# Designing a nanobody against the toxin RelE

The target is RelE, the toxin of a bacterial addiction module. The site is a largely helical surface bordered by strands and loops.

Target sequence: MSRIVTFYKTIDGRCPIQYFLDSLPSKVTQKVTWILSLLEDLDVVPSSYFKKLVGTEEIWECRIQFGSNAYRIFCFFVDNSVIVLTHGFIKKSQKIPKYEIEKAEAYRRDFLERRKRHE

Starting nanobody: EVQLVESGGGLVQPGGSLRLSCAASGVSLRTALVGWFRQAPGKGREFVATHQRIATGIRTNYADSVKGRFTISRDNAGNSVYLQMNSLRAEDTAVYYCLFQKFYSPDDDYPYEYWGQGTQVTVSS

Predicted starting complex, target first:
Amino acid sequence: MSRIVTFYKTIDGRCPIQYFLDSLPSKVTQKVTWILSLLEDLDVVPSSYFKKLVGTEEIWECRIQFGSNAYRIFCFFVDNSVIVLTHGFIKKSQKIPKYEIEKAEAYRRDFLERRKRHE
Amino acid sequence: EVQLVESGGGLVQPGGSLRLSCAASGVSLRTALVGWFRQAPGKGREFVATHQRIATGIRTNYADSVKGRFTISRDNAGNSVYLQMNSLRAEDTAVYYCLFQKFYSPDDDYPYEYWGQGTQVTVSS
């Protein structure tokens, strides 16, 4: 089963994940792009780089390691065939900050709310 | 086996144009960073252009010396990379090498690099 990866945009047209990707060195962006292509192509994506966050409002994380840096991209599913990327960050400790999760959850609610208005 | 084969080089007058091609076999270009480097006699390899698919878009980069004159493109269906070189100058004379970088494991920090054998471009009146 193939999927489509797309970017969340705020109502005023800003794209948090694009800002994040634009901030990355070219080699990191290469790896991120490759990882995202696996989300589109693989029926089952290994949990080592793509897993659901327990205790959240349906947020998933895409995990990218490059050198000493651990990168995270949060996302969610729509209709099991569309993956919407909310934003990314560099993980600086063993725990993911709660505000990053809350941000992804807010973006998801905003996306789903606006999608309903167009259905 | 991964192989990259360049073609399209040759002798051209200043102001002329050439289109370089790089055909890849043994690997798909779809998710790869692809690019061109060149090496003039007695100098190191210098960056010319790169092309990378990013999620829903494309990122291209060019050396300042070729910006506006050269265009990199790719044909994923034909598994090929191109360099359209316009308004050629004597200083563009070099061996041009195509580059392909691709990851195979999320545990790798660096992509695997593949280079072609090179194609000579000579700009002379």

All structures and binding changes here are computed predictions, not laboratory measurements. Numbering runs sequentially along each chain, and residues are the nanobody's unless marked as the target's.

At the start, R30 in CDR1 and R53 in CDR2 form salt bridges with target D41 and E40, respectively. In CDR3, F103 rests against target Q30, K31 and W34.

## S105→M, D108→S, D109→T and Y110→F

Q: Are these CDR3 replacements bad news for binding?

A: Yes, predicted binding suffers. In the parent sequence, the D108 backbone hydrogen-bonds to target K31, D109 bonds to the target G67 backbone, Y110 meets target F66, and S105 grazes target W34. The variant has no reliable pose, and no single replacement can be blamed. The parent stays.

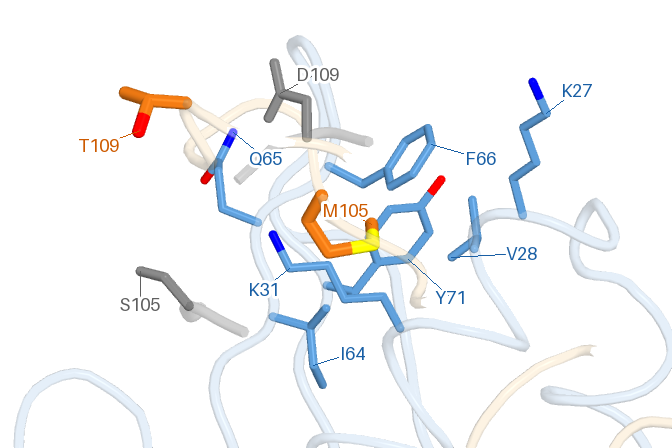
D109→T and S105→M overlaid on the parent's pose, with old side chains gray, new ones orange and target residues, including K31 and F66, blue. Throughout, dashed lines are the polar contacts of just the one model drawn; only those that persist from model to model count as bonds in the text.

## R30→S, Q52→L, R53→L and D108→H

Q: Does this set strengthen or weaken the complex?

A: It weakens the modelled complex and is dropped. The variant cannot be placed with confidence. Losing the arginines that pair with target D41 and E40 is a plausible cause, though the other replacements may contribute.

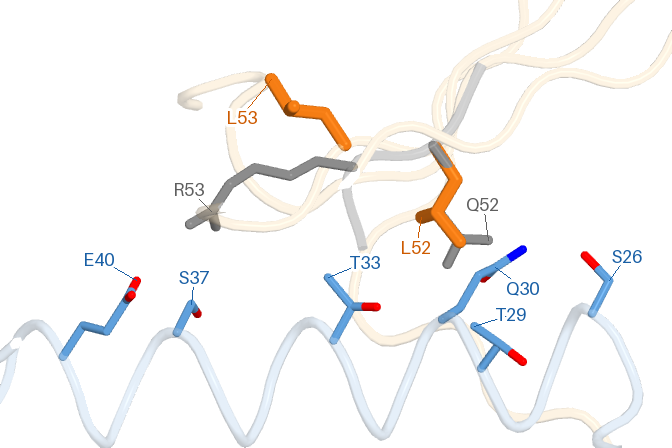
Q52→L and R53→L overlaid on the parent's pose, near target T29, Q30 and E40.

## I54→F

Q: The I54→F variant and the parent sequence bind about equally. True or false?

A: True, as predicted. In CDR2, I54 only brushes target T33, while the larger phenylalanine reaches target L21 and T29. That reach brings no clear benefit, so I54 stays.

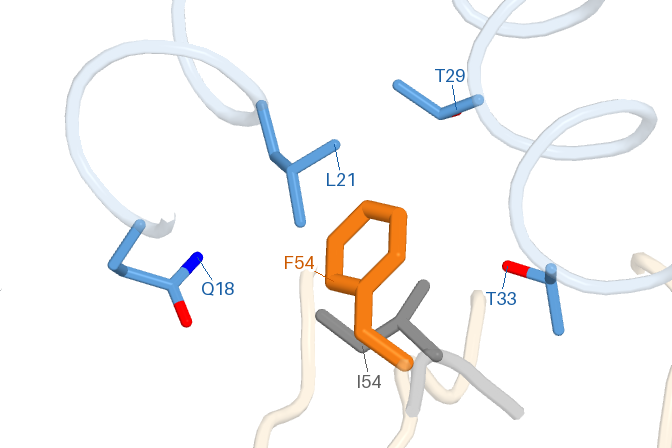
I54→F near target L21, T29 and T33.

## F103→S

Q: Does F103→S leave affinity intact?

A: No, predicted affinity drops. The ring lies against target Q30, K31 and W34, and serine is probably too small and polar to fill that space. No dependable pose emerges, and F103 stays.

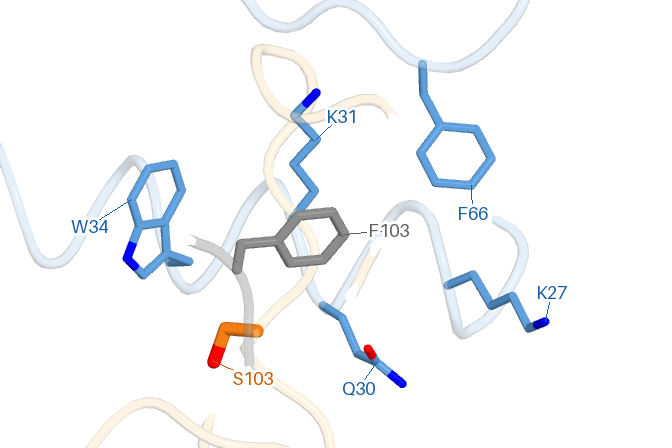
F103→S overlaid on the parent's pose, beside target Q30, K31 and W34.

## Q52→L

Q: With Q52→L, would you call the result a stronger or weaker binder?

A: Neither; predicted binding is comparable. Glutamine skims target S26, T29 and Q30, whereas leucine settles against target T29 and Q30. R59 gains a hydrogen bond to the target L21 backbone, but Y110 leaves target F66. These shifts may cancel, and the parent stays.

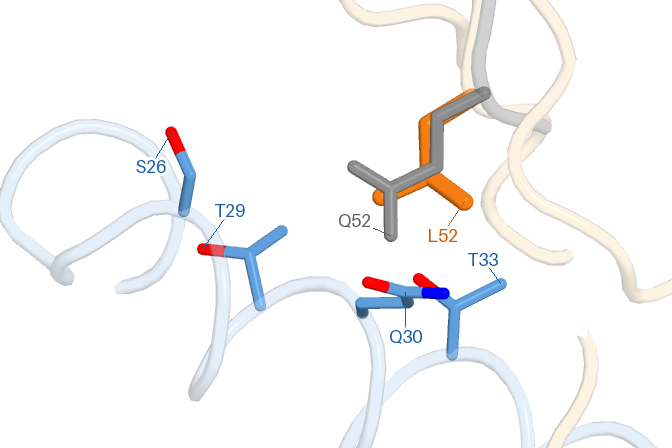
Q52→L near target S26, T29 and Q30.

## T31→G, F103→Y and P106→I

Q: Would this variant bind more weakly than the parent sequence, or more strongly?

A: More strongly, by prediction, and it becomes the parent. The contacts hardly explain why. Position 31 still grazes target W34 and S37, Y103 keeps the old ring's partners, and I106, like proline, meets target W34 and Y49. Elsewhere, A55 gains contact with target V5.

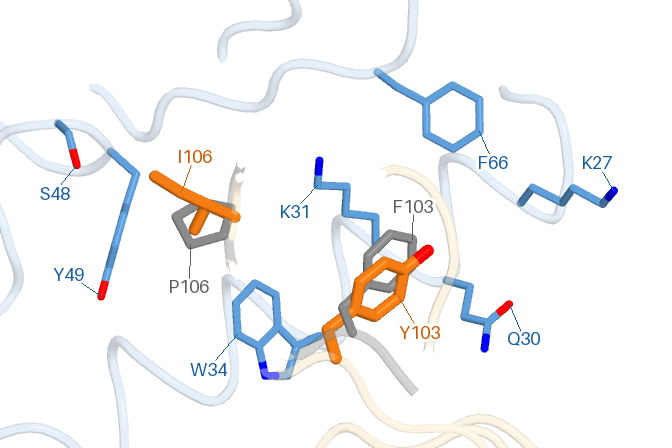
P106→I and F103→Y among target K31, W34 and Y49.

## G57→N

Q: Is G57→N bad news for binding?

A: No, good news: predicted binding rises, and N57 is carried forward. Glycine has no lasting contact here in CDR2. Asparagine leans on target F7 and hydrogen-bonds to target Q18, so its amide plausibly adds an anchor. Meanwhile, Y103 bonds to the target K27 backbone, and I106 leaves target W34.

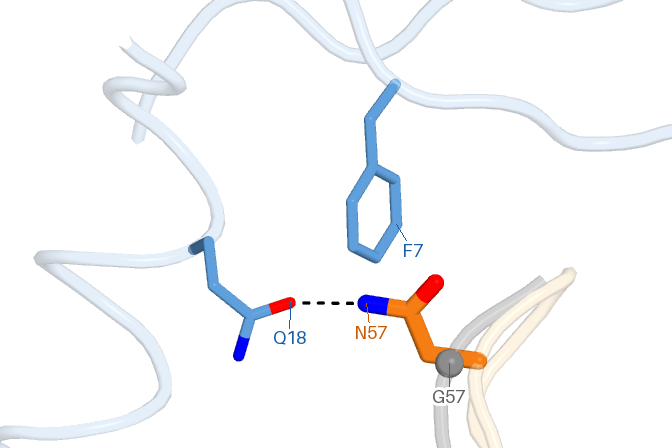
G57→N beside target F7 and Q18.

## I54→F in the updated parent

Q: Does I54→F strengthen or weaken this complex?

A: It weakens the modelled complex and is not kept. Phenylalanine retains target T33 and adds target L21, T29 and V32, but A55 loses target F7 and T56 loses target T6. The ring may displace its neighbours, at a cost that depends on the surrounding sequence, since it was neutral earlier.

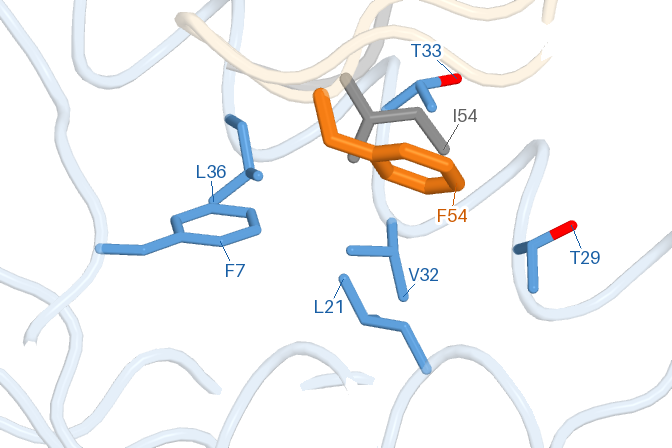
I54→F among target L21, T29, V32 and T33.

## A55→L, T56→H and D107→E

Q: This variant and the parent sequence bind about equally. True or false?

A: False; it is predicted to bind far worse and is dropped. In the parent, A55 sits against target V5 and F7, T56 meets target T6, and D107 brushes target K31. The variant has no trustworthy pose. Crowding against the target's strand could explain this, but no replacement is isolated.

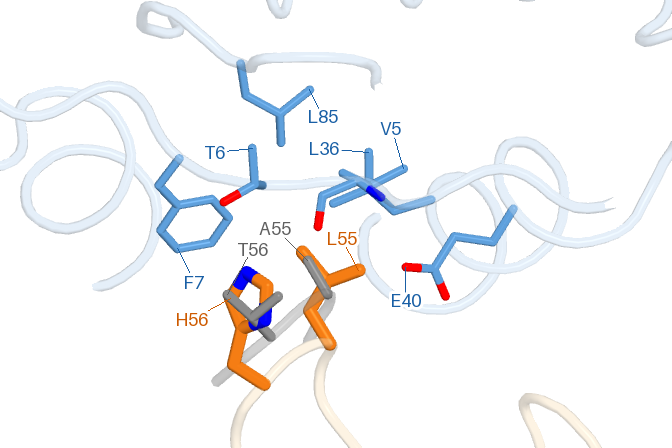
A55→L and T56→H near target V5, T6 and F7.

## A55→W, S105→Y and D109→Y

Q: Do these aromatic replacements leave affinity intact?

A: No, predicted affinity falls sharply, and the parent stays. Large rings replace A55 beside target V5 and F7, S105 near target W34, and D109, which bonds to the target G67 backbone. Any of them might obstruct the fit, but the pose is too uncertain to tell.

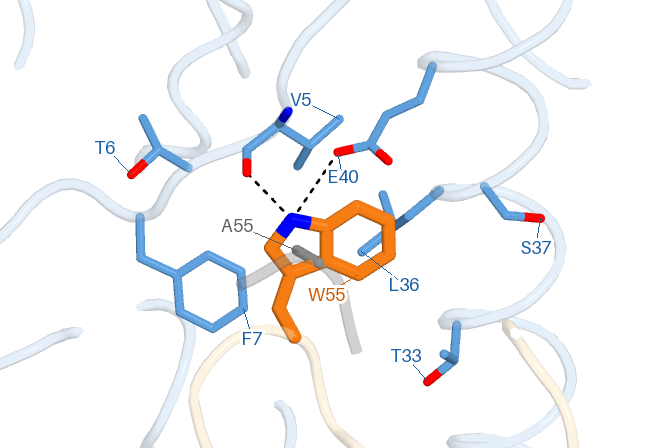
A55→W near target V5, F7 and L36.

## I106→P

Q: With I106→P, would you call the result a stronger or weaker binder?

A: Weaker, as modelled, so I106 stays. Either residue touches target Y49 and bonds through its backbone to target K31, but proline trades target I35 for target W34. T56 gains hydrogen bonds to target V5 and T6, while Q52 loses target T33. Isoleucine may suit this hydrophobic patch better, and probably contributed to the earlier combined gain.

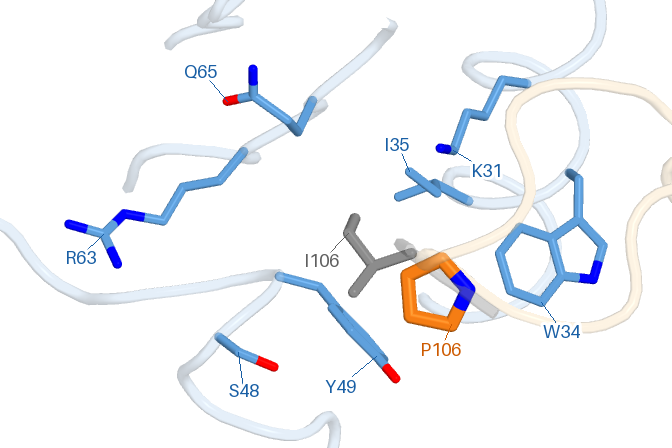
I106→P beside target W34, I35 and Y49.

## A55→Y

Q: Would the A55→Y variant bind more weakly than the parent sequence, or more strongly?

A: Far more weakly, by prediction, and it is dropped. Alanine's methyl group fits against target V5 and F7, whereas tyrosine leaves no convincing pose. As a lone replacement, this is the clearest evidence that position 55 has little room.

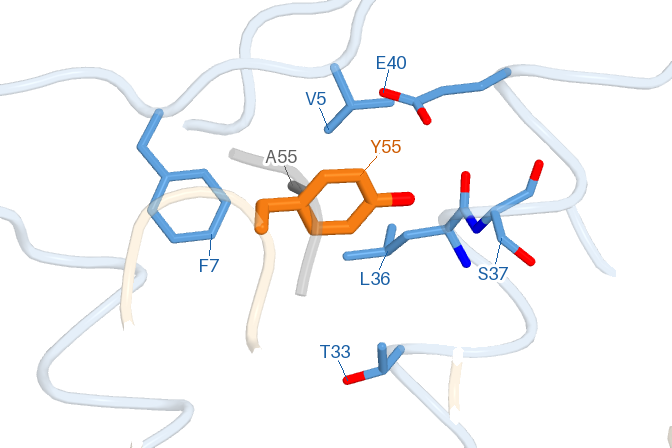
A55→Y near target V5, F7 and E40.

## Q52→L, I54→F, A55→G and K102→I

Q: Is this combination bad news for binding?

A: No, predicted binding rises, and the variant becomes the parent. F54 spreads across target F7, L21, T29, V32, T33 and L36, while G55 only skims target V5 and E40. L52 retains target T33, and I102 retains target W34.

T56 now hydrogen-bonds to target T6 and pairs backbone to backbone with target V5, and the R53 backbone bonds to target T33. N57 and Y103 lose their bonds to target Q18 and K27, respectively. Glycine may let CDR2 settle against the strand, but the credit belongs to the set.

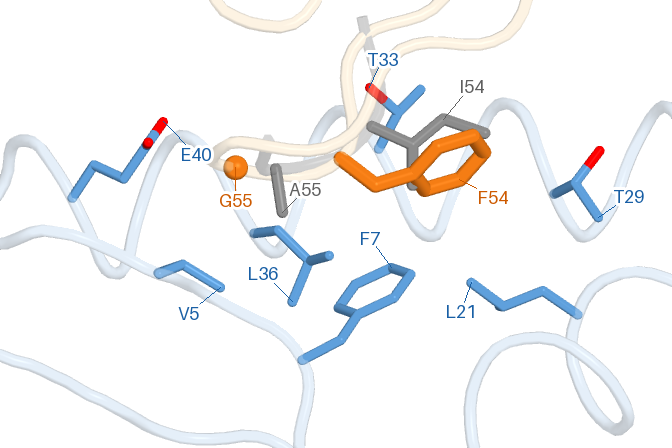
I54→F and A55→G among target V5, F7, L21 and L36.

## F54→I

Q: Does F54→I strengthen or weaken the complex?

A: Neither, in the prediction, so F54 stays. Isoleucine covers less surface but still meets target F7, L21 and T33. R53 loses its backbone bond to target T33, while D109 gains a salt bridge with target K31. The preceding gain apparently does not require the ring.

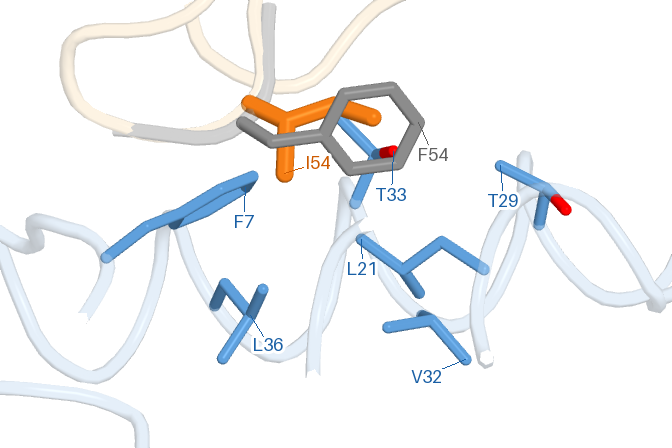
F54→I among target F7, L21 and T33.

## L33→T

Q: The L33→T variant and the parent sequence bind about equally. True or false?

A: False; the variant is predicted to bind better and is kept. Both side chains rest on target Q30 from CDR1, and L52 shifts from target T33 to target T29. A smaller, polar residue may suit the glutamine, though the contacts alone do not explain the gain.

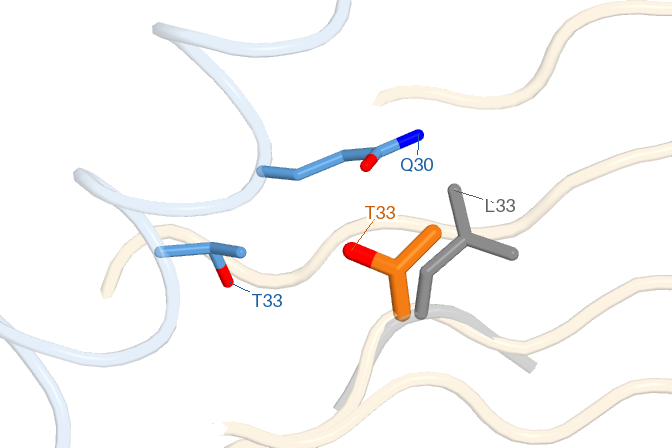
The nanobody's L33→T beside target Q30 and target T33.

## The resulting design

The L33→T variant is the best overall, with far better predicted binding than the start. It also carries T31→G, Q52→L, I54→F, A55→G, G57→N, K102→I, F103→Y and P106→I.

Final sequence: EVQLVESGGGLVQPGGSLRLSCAASGVSLRGATVGWFRQAPGKGREFVATHLRFGTNIRTNYADSVKGRFTISRDNAGNSVYLQMNSLRAEDTAVYYCLFQIYYSIDDDYPYEYWGQGTQVTVSS

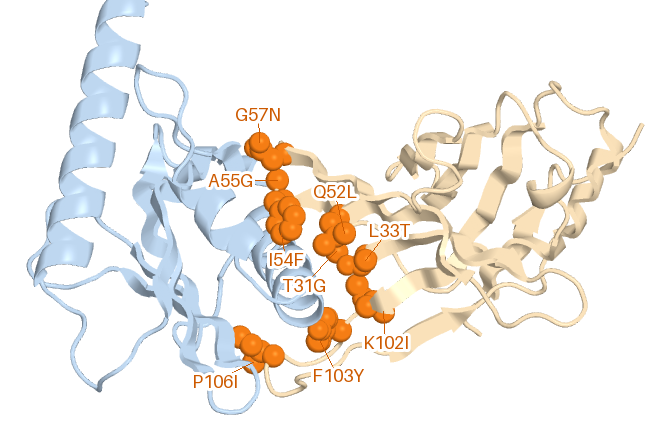
The final complex, with the target pale blue, the nanobody pale orange and side chains that differ from the start as orange spheres.

## What RelE wants from a binder

The predictions favor a CDR2 that lies close to the target's strand from V5 to F7, with isoleucine or phenylalanine at 54, a tiny residue at 55, hydrogen-bonding T56 and asparagine at 57. In CDR3 they favor an aromatic ring at 103 and isoleucine at 106, around target K31, W34 and Y49. In CDR1 they prefer threonine to leucine at 33. In the final model, R30, R53 and R59 pair with the target's acidic residues, and D109 and Y110 cover target F66.

Above all, the predictions argue against bulk at 55, and also against serine at 103. Replacing R30 and R53, or positions 108 to 110, looks risky too, although that evidence comes only from combined replacements.